# Substitutions in a minibinder against phosphoribosylglycinamide formyltransferase

The starting design is an 81-residue minibinder that lays two helices against phosphoribosylglycinamide formyltransferase from the Terrabacteria group.

Target sequence: MTPEETAVLDRLRAVCLALPEVEERESHGEPTWFIRGKRTLAMFSSHHHGKRLGFWCPAPEGVQELRMEQDPDVFYRPPYVGVHGWLGVNLDAGPDWEDVEEIVRDAYLKVAPKTLAARLA

Starting design: SAAVRAKVRRLRRQIPQMQREREELLEDLAEVERAARESGDSEEREDLEQEAEIIRIDIELVEKMMEVHRDELRDALAELQ

This is the structural model for those sequences.
Amino acid sequence: MTPEETAVLDRLRAVCLALPEVEERESHGEPTWFIRGKRTLAMFSSHHHGKRLGFWCPAPEGVQELRMEQDPDVFYRPPYVGVHGWLGVNLDAGPDWEDVEEIVRDAYLKVAPKTLAARLA
Amino acid sequence: SAAVRAKVRRLRRQIPQMQREREELLEDLAEVERAARESGDSEEREDLEQEAEIIRIDIELVEKMMEVHRDELRDALAELQ
Repeated sequence: MTPEETAVLDRLRAVCLALPEVEERESHGEPTWFIRGKRTLAMFSSHHHGKRLGFWCPAPEGVQELRMEQDPDVFYRPPYVGVHGWLGVNLDAGPDWEDVEEIVRDAYLKVAPKTLAARLA
Repeated sequence: SAAVRAKVRRLRRQIPQMQREREELLEDLAEVERAARESGDSEEREDLEQEAEIIRIDIELVEKMMEVHRDELRDALAELQ
């Protein structure tokens, strides 16, 4: 990984791990964050083999379309799970980390067990 | 080449890991689906059905990523011939 990729990964890692009971492990060759080791919170995407630097995550209903309309250079529909409303986030061009924090928090609230989500909300 | 051989080693590690992840998700789904069928409380049942849908999407993701990795392995092995 390049120094730039490492810096982005480290910052995303800090955002994800600040949330209750989030764990990191490698899945399909990329760092991936899971709530209680079971539910995918976010999945890192590196530059390897033409991928965009960033991440994929679940999103509340309608958010994928809204964010893609607002900033199509940053937000995209990821493959495979985009049909289910997941959001792809391109972090190559100096991301707005307040947006990233909000996006990850909303992903958490969507997929976490209700009792765990209540602790955050 | 050395790069292609490293890719083959990586893929041979990752594919069984993903298969195990899929198996765990299927077990979790079965438990959640049973709990939803057995629940007498409509709010609890709705919550469990939402959880089951989240798990089904995670299963779909790991299945698609395994397919991609298996195809990549096949191509890499062909390149080493």

Binder helix 1 meets target Ser27, His28 and Arg39. Helix 2 supplies most of the interface, running from target Lys114 and Val111, past Arg39 and Thr40, to the loop residues Tyr80, Val81, His84 and Trp86.

All structures and outcomes here are computed predictions, not laboratory measurements. Each trial alters the incumbent, the best design so far, and its substitutions carry forward only if it comes out ahead. Substituted residues belong to the binder, their contact partners to the target.

## Trial 1: E43M, E60Q, E72K

In helix 2, Glu60 hydrogen-bonds to and packs against target His84, Glu72 grazes His49, and Glu43 has no steady partner. The variant comes out behind in the prediction. Gln60 keeps only the hydrogen bond, and Lys72 approaches target Lys51, so lost packing or repulsion may be responsible.

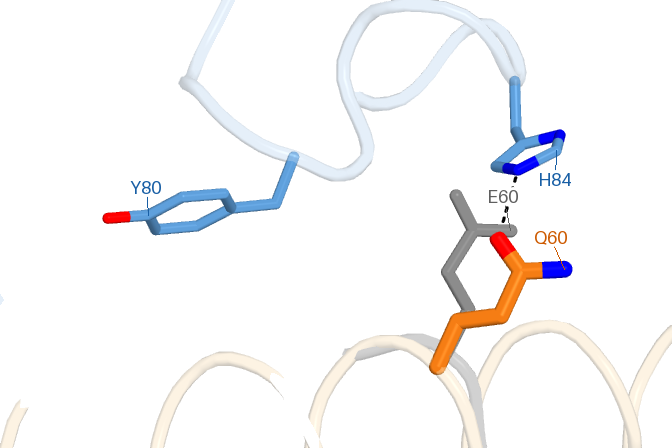
E60Q beside target Tyr80 and His84, with the old side chain gray, the new orange and target residues blue. Dashes in these pictures mark polar contacts in a single prediction; only those that persist from model to model count as bonds in the text.

## Trial 2: E51Q

Glu51, in helix 2, forms a salt bridge with target Arg39. Glutamine comes out ahead and is kept. It hydrogen-bonds to Arg39 and the Val111 backbone and rests against Pro113. Unlike a carboxylate, its amide can donate to a backbone carbonyl, which probably explains the gain.

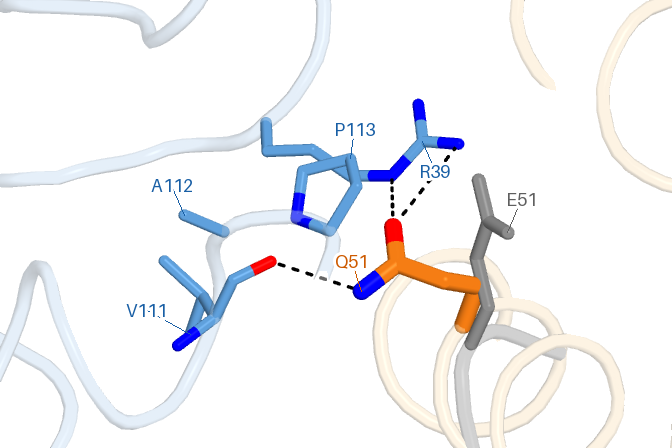
E51Q with target Arg39, Val111 and Pro113.

## Trial 3: Q14Y, D58E, H69F

Gln14 of helix 1 hydrogen-bonds to target Glu26; in helix 2, Asp58 bonds to Thr40 and His69 to the His28 backbone. The prediction puts this trio ahead, making it the incumbent. Tyr14 lies against His28 and Gly29, and Phe69 against His28. The longer Glu58 bridges to Arg39 while holding the Thr40 backbone. Any of these could contribute.

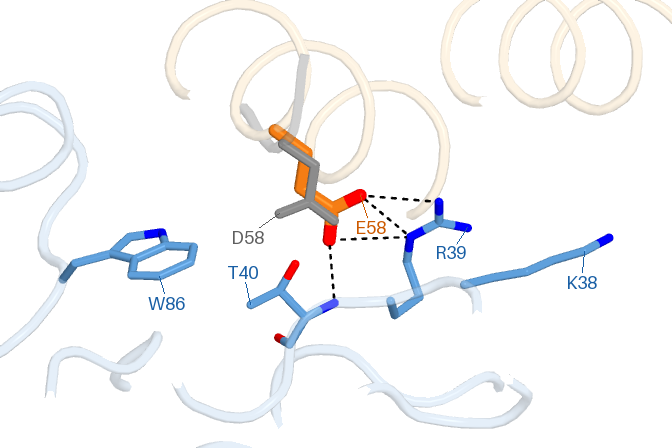
D58E with target Arg39 and Thr40.

## Trial 4: Y14L, D47Q, I55E

Tyr14 touches target His28 and Gly29, while Asp47 and Ile55 of helix 2 lean on Lys114 and Arg39 respectively. The variant falls far behind. Leu14 retains only Gly29, Gln47 stays on Lys114, and Glu55 finds no steady partner. Both salt bridges to Arg39 disappear, suggesting that another acid there cannot replace nonpolar packing.

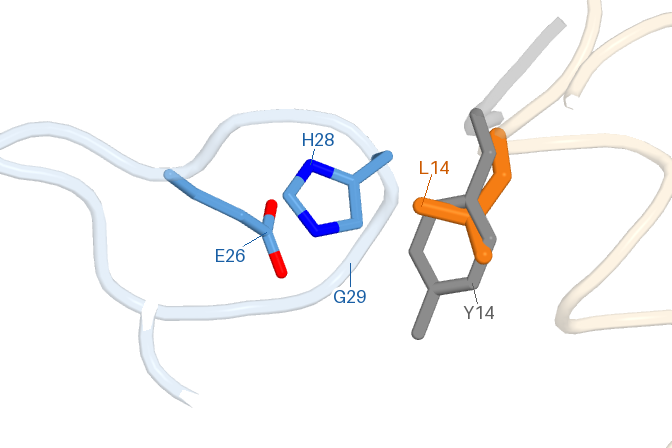
Y14L with target Glu26, His28 and Gly29.

## Trial 5: R12Q, Q50R, M65F

Arg12 (helix 1) and Gln50 (helix 2) lack steady contacts; Met65 (helix 2) sits among target His28, Met43 and Tyr80. This set comes out ahead and carries forward. Arg50 hydrogen-bonds to the backbone of Lys110 and Ala112, and Phe65 adds Trp56 to methionine's partners. Backbone anchoring and fuller packing are both plausible causes.

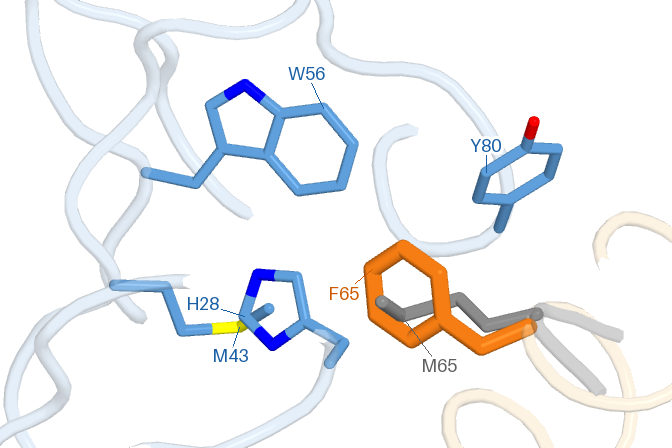
M65F with target His28, Met43, Trp56 and Tyr80.

## Trial 6: E31F, L61A, F65I

Glu31 of helix 1 brushes target Lys38. Leu61 of helix 2 covers Met43, Tyr80, Val81 and Trp86, sharing a hydrophobic patch with Phe65. The substitutions leave the design behind. Phe31 has no steady contact, Ala61 scarcely reaches Val81, and Ile65 keeps only Tyr80, so the patch is probably underfilled.

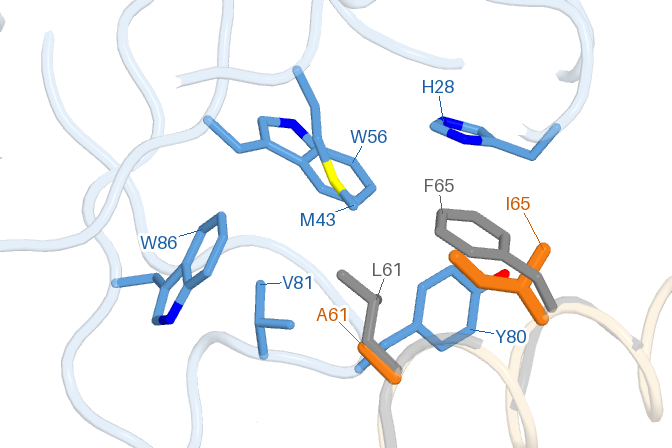
F65I and L61A with target Met43, Trp56, Tyr80 and Val81.

## Trial 7: Q17R, R50W, I54W

Gln17 of helix 1 hydrogen-bonds to target Glu26 and His28; in helix 2, Arg50 holds Lys110 and Ala112, and Ile54 touches Val111. The variant lands far behind. It cannot be placed confidently on the target, so contacts offer no explanation, although two tryptophans may be too bulky here.

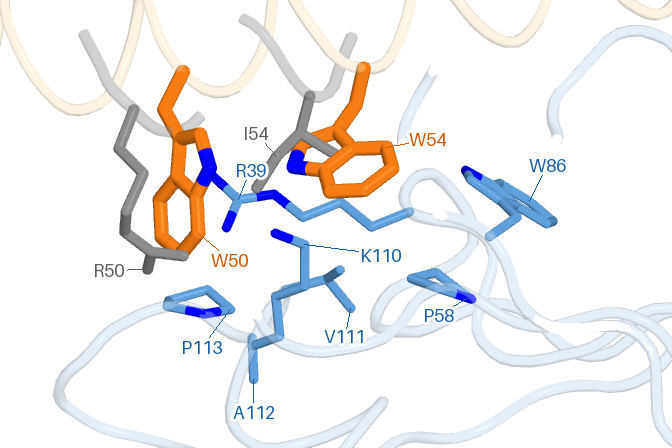
R50W and I54W with target Lys110, Val111 and Ala112.

## Trial 8: Y14Q, Q51E, E58D

Tyr14 touches target Gly29, Gln51 engages Val111 and Pro113, and Glu58 spans Arg39 and Thr40. Restoring their starting residues puts the design far behind. Gln14 bonds to Glu26, Glu51 pairs with Arg39, and Asp58 holds only Thr40. Arg39 seems better served from position 58, leaving 51 free for the Val111 backbone.

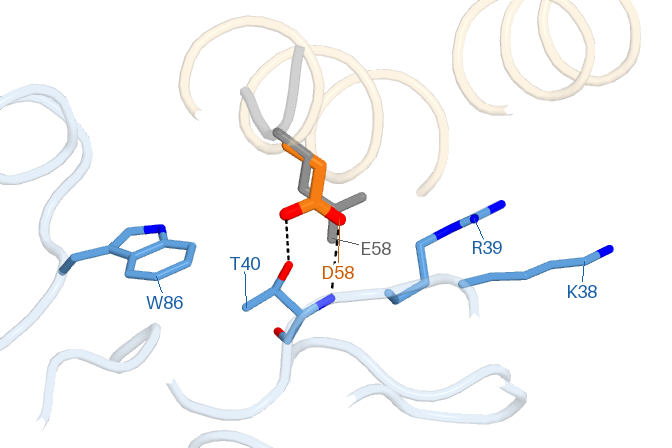
E58D with target Arg39 and Thr40.

## Trial 9: L61R

Leu61 nestles among target Met43, Tyr80, Val81 and Trp86. Arginine comes out behind in the prediction. It gains a hydrogen bond to Thr40 but loses both aromatic partners, and binder Glu58 loses its Arg39 bridge. A charge apparently suits this nonpolar site poorly.

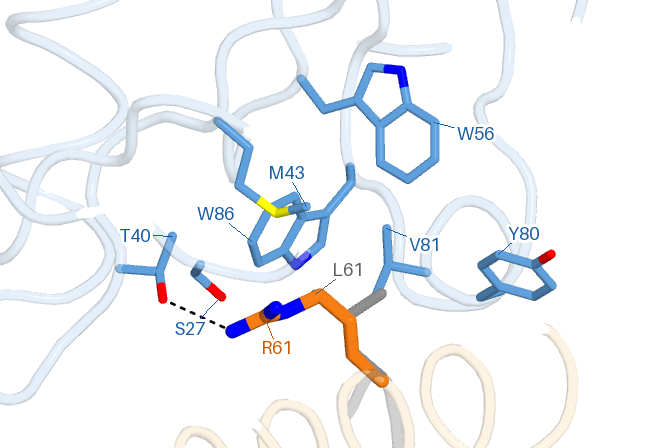
L61R with target Thr40, Met43, Tyr80, Val81 and Trp86.

## Trial 10: Q17S

Gln17 hydrogen-bonds to target Glu26 and the His28 backbone. Serine comes out about level, and the incumbent stays. Ser17 makes no steady contact, implying that those bonds add little, perhaps because water serves as well.

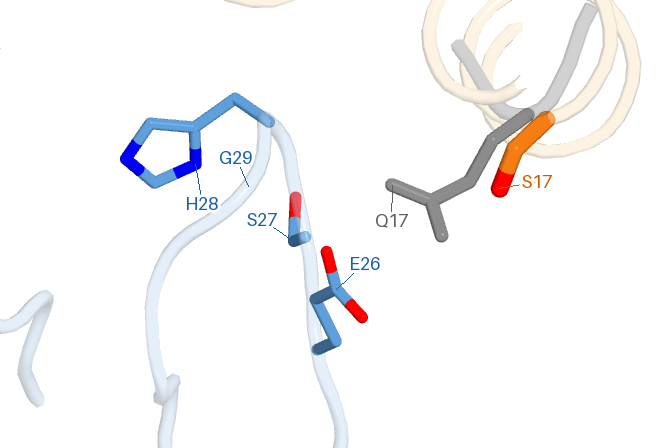
Q17S with target Glu26 and His28.

## Trial 11: E21K, D47T, E60R

Glu21 of helix 1 hydrogen-bonds to target Ser27, Asp47 to the Lys114 backbone, and Glu60 to His84. The prediction places the variant far behind. Lys21 bonds to the Lys38 backbone but sits near Arg25, Thr47 disengages, and Arg60 only skims His84. Removing three acids probably weakens the match to a surface rich in basic residues.

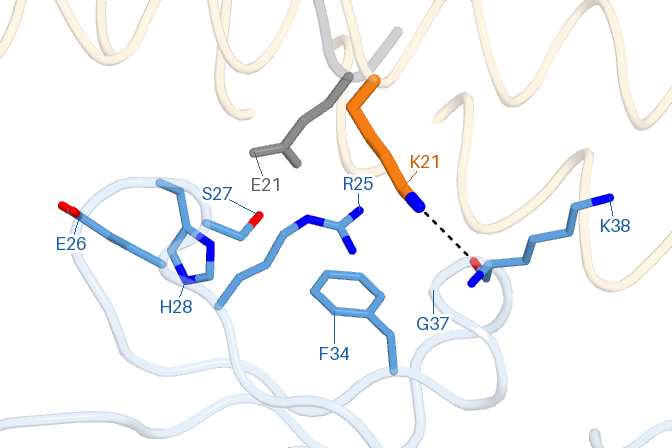
E21K with target Arg25, Ser27 and Lys38.

## Trial 12: D28E

Asp28, in helix 1, forms a salt bridge with target Arg39. The result is roughly a tie, so aspartate remains. Glu28 preserves the bridge and adds packing against Lys38, suggesting that either length of acid serves.

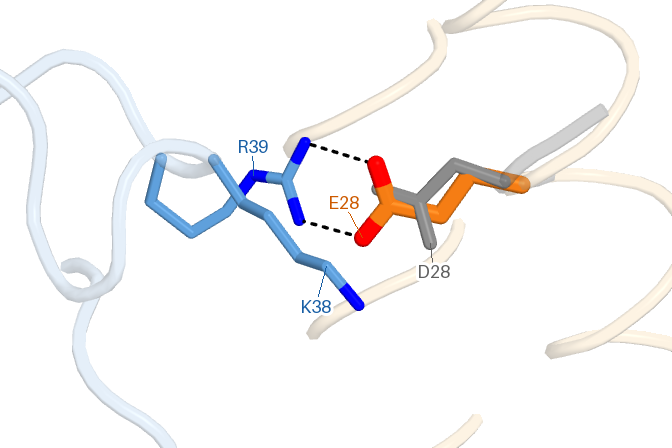
D28E with target Lys38 and Arg39.

## Trial 13: E58W, L61W, K64V

Along helix 2, Glu58 holds target Arg39 and Thr40, Leu61 fills the hydrophobic patch, and Lys64 lies against Tyr80. This combination comes out far behind. Trp58 meets Thr40 and Trp86, Trp61 trades Trp86 for His28, and Val64 keeps Tyr80. The added bulk seemingly fails to repay Glu58's lost polar bonds.

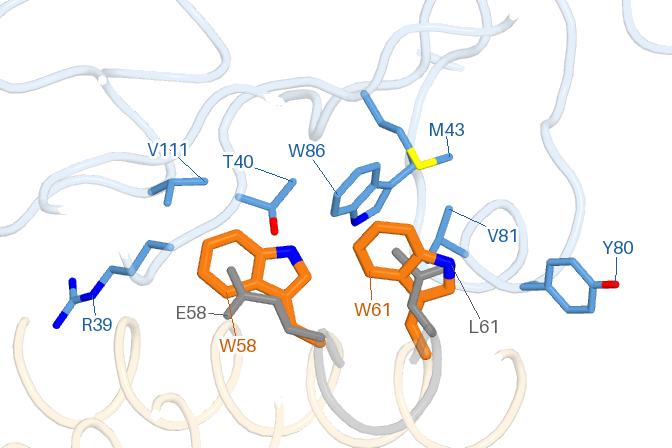
L61W and E58W with target Arg39, Thr40, Tyr80 and Trp86.

## Trial 14: Q17K, I57W, K64V

Gln17 bonds to target Glu26 and His28, while on helix 2 Ile57 touches His84 and Lys64 touches Tyr80. The variant finishes far behind. Lys17 bridges to Glu26, and Trp57 and Val64 keep the same partners. The cost may be indirect, since binder Glu58 loses its Arg39 bridge and Leu61 leaves Tyr80.

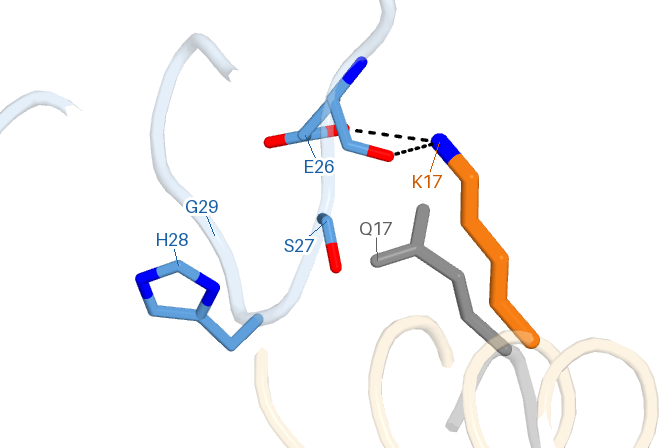
Q17K with target Glu26 and His28.

## Trial 15: D47Y, I54L, F69L

Asp47 holds target Lys114, Ile54 rests on Val111, and Phe69 on His28. In the prediction, the design drops far behind. Tyr47 preserves aspartate's contacts, but Leu54 shifts to Lys110 and Leu69 hardly reaches His28. Shape may therefore matter at 54 and 69, though binder Asp28 also loses its salt bridge.

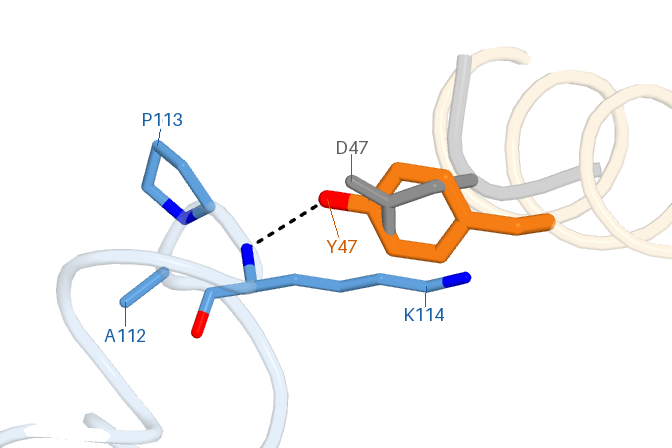
D47Y with target Ala112, Pro113 and Lys114.

## Trial 16: L61M, F65M, F69H

Leu61 and Phe65 cover the hydrophobic patch, and Phe69 adjoins target His28. Their replacements come out behind. Met61 loses Tyr80 and Trp86, Met65 loses Met43 and Trp56, and His69 has no steady partner. Sparser packing is the likely cost.

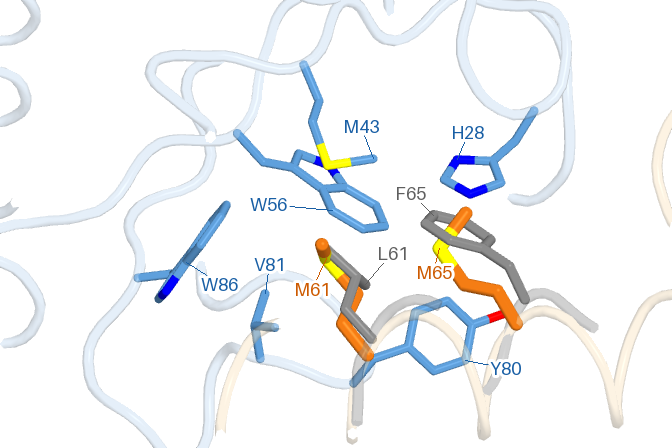
L61M and F65M with target Met43, Trp56, Tyr80 and Trp86.

## Trial 17: A6R, Q51E, F65M

Ala6 of helix 1 has no steady contact, Gln51 bonds to the backbone of target Val111, and Phe65 reaches Trp56 within the patch. The variant falls behind the incumbent. Arg6 remains unengaged, Glu51 turns to Arg39, and Met65 loses Trp56. Either reversion could explain the result.

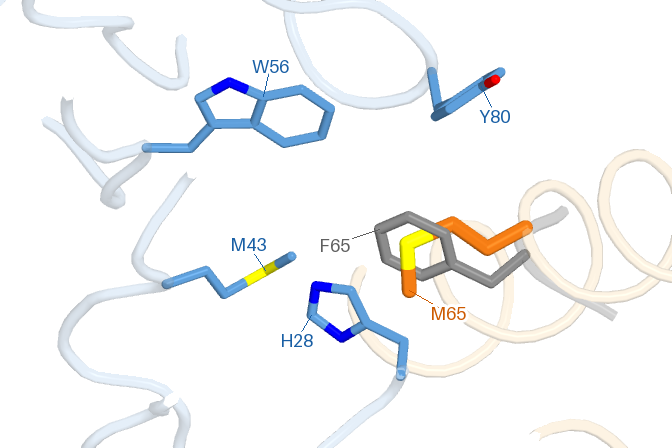
F65M with target His28, Met43, Trp56 and Tyr80.

## Trial 18: R50D, K64I, F65Y

Arg50 grips the backbone of target Lys110 and Ala112, Lys64 flanks Tyr80, and Phe65 occupies the patch. The prediction puts this set behind. Asp50 loses both bonds, Ile64 retains Tyr80, and Tyr65 gives up Met43 and Trp56, perhaps because its hydroxyl is awkward to bury.

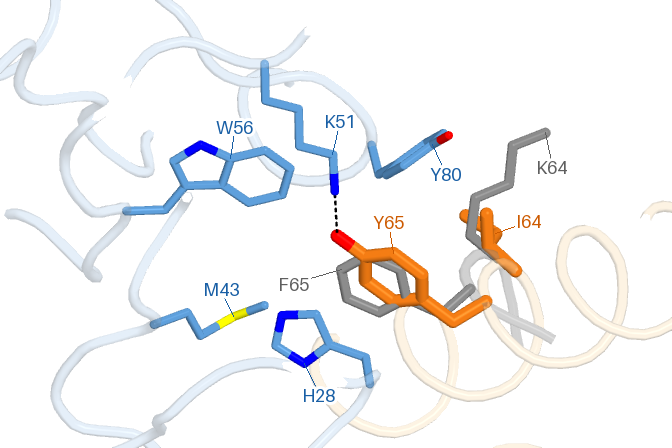
F65Y and K64I with target Met43, Trp56 and Tyr80.

## Trial 19: I57F

Ile57 sits against target His84. Phenylalanine comes out behind. Its ring adds Val81 and Trp86, but three binder neighbours pay: Glu58 loses its Arg39 bridge, Glu60 its His84 hydrogen bond, and Leu61 its Tyr80 contact. As with tryptophan here, bulk appears to disturb more valuable interactions.

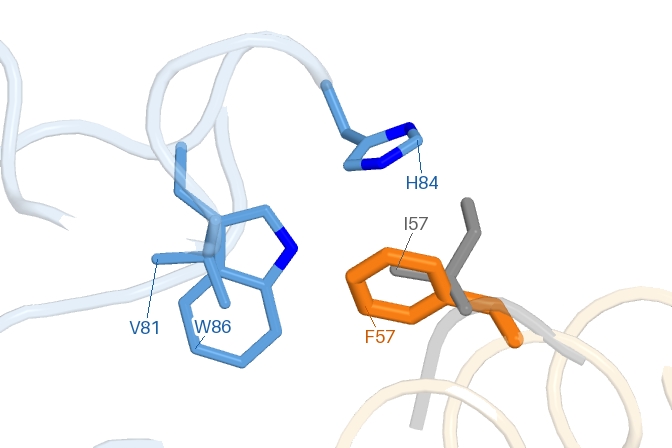
I57F with target Val81, His84 and Trp86.

## The resulting design

The best design is that of trial 5, carrying R12Q, Q14Y, Q50R, E51Q, D58E, M65F and H69F. It comes out far ahead of the start, with a confidently predicted interface.

Final sequence: SAAVRAKVRRLQRYIPQMQREREELLEDLAEVERAARESGDSEEREDLERQAEIIRIEIELVEKFMEVFRDELRDALAELQ

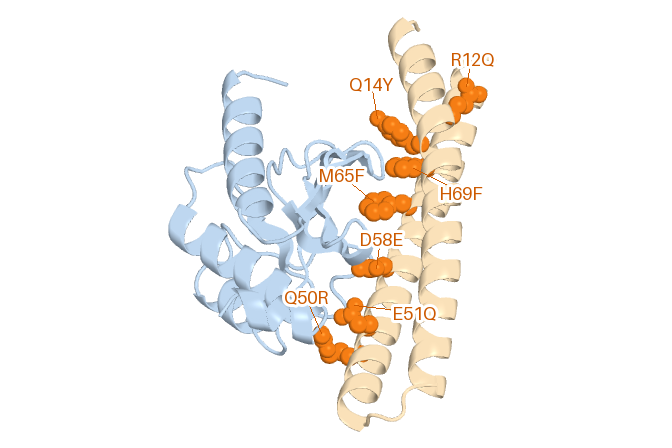
The final complex, with the target pale blue, the binder pale orange and side chains that differ from the start as orange spheres.

## What the target wants from a binder

The predictions favor a closely fitted nonpolar face on helix 2: Leu61 and Phe65 over target Met43, Trp56, Tyr80, Val81 and Trp86, Phe69 against His28, and isoleucines at 54, 55 and 57. Beside it, they favor Glu58 reaching target Arg39 and Thr40, and the donors Arg50 and Gln51 addressing the target backbone from Lys110 to Ala112. On helix 1, Tyr14 and Glu21 accompany the best result, position 28 accepts either acid, and Gln17's bonds seem dispensable.

The predictions disfavor arginine or a small residue at binder position 61, large aromatics at 54, 57 or 58, acids at 50, 51 or 55, and positive charge at 21 or 60. Only the preferences for Gln51 over glutamate, Leu61 over arginine and Ile57 over phenylalanine rest on single substitutions; the others are inferred from combinations.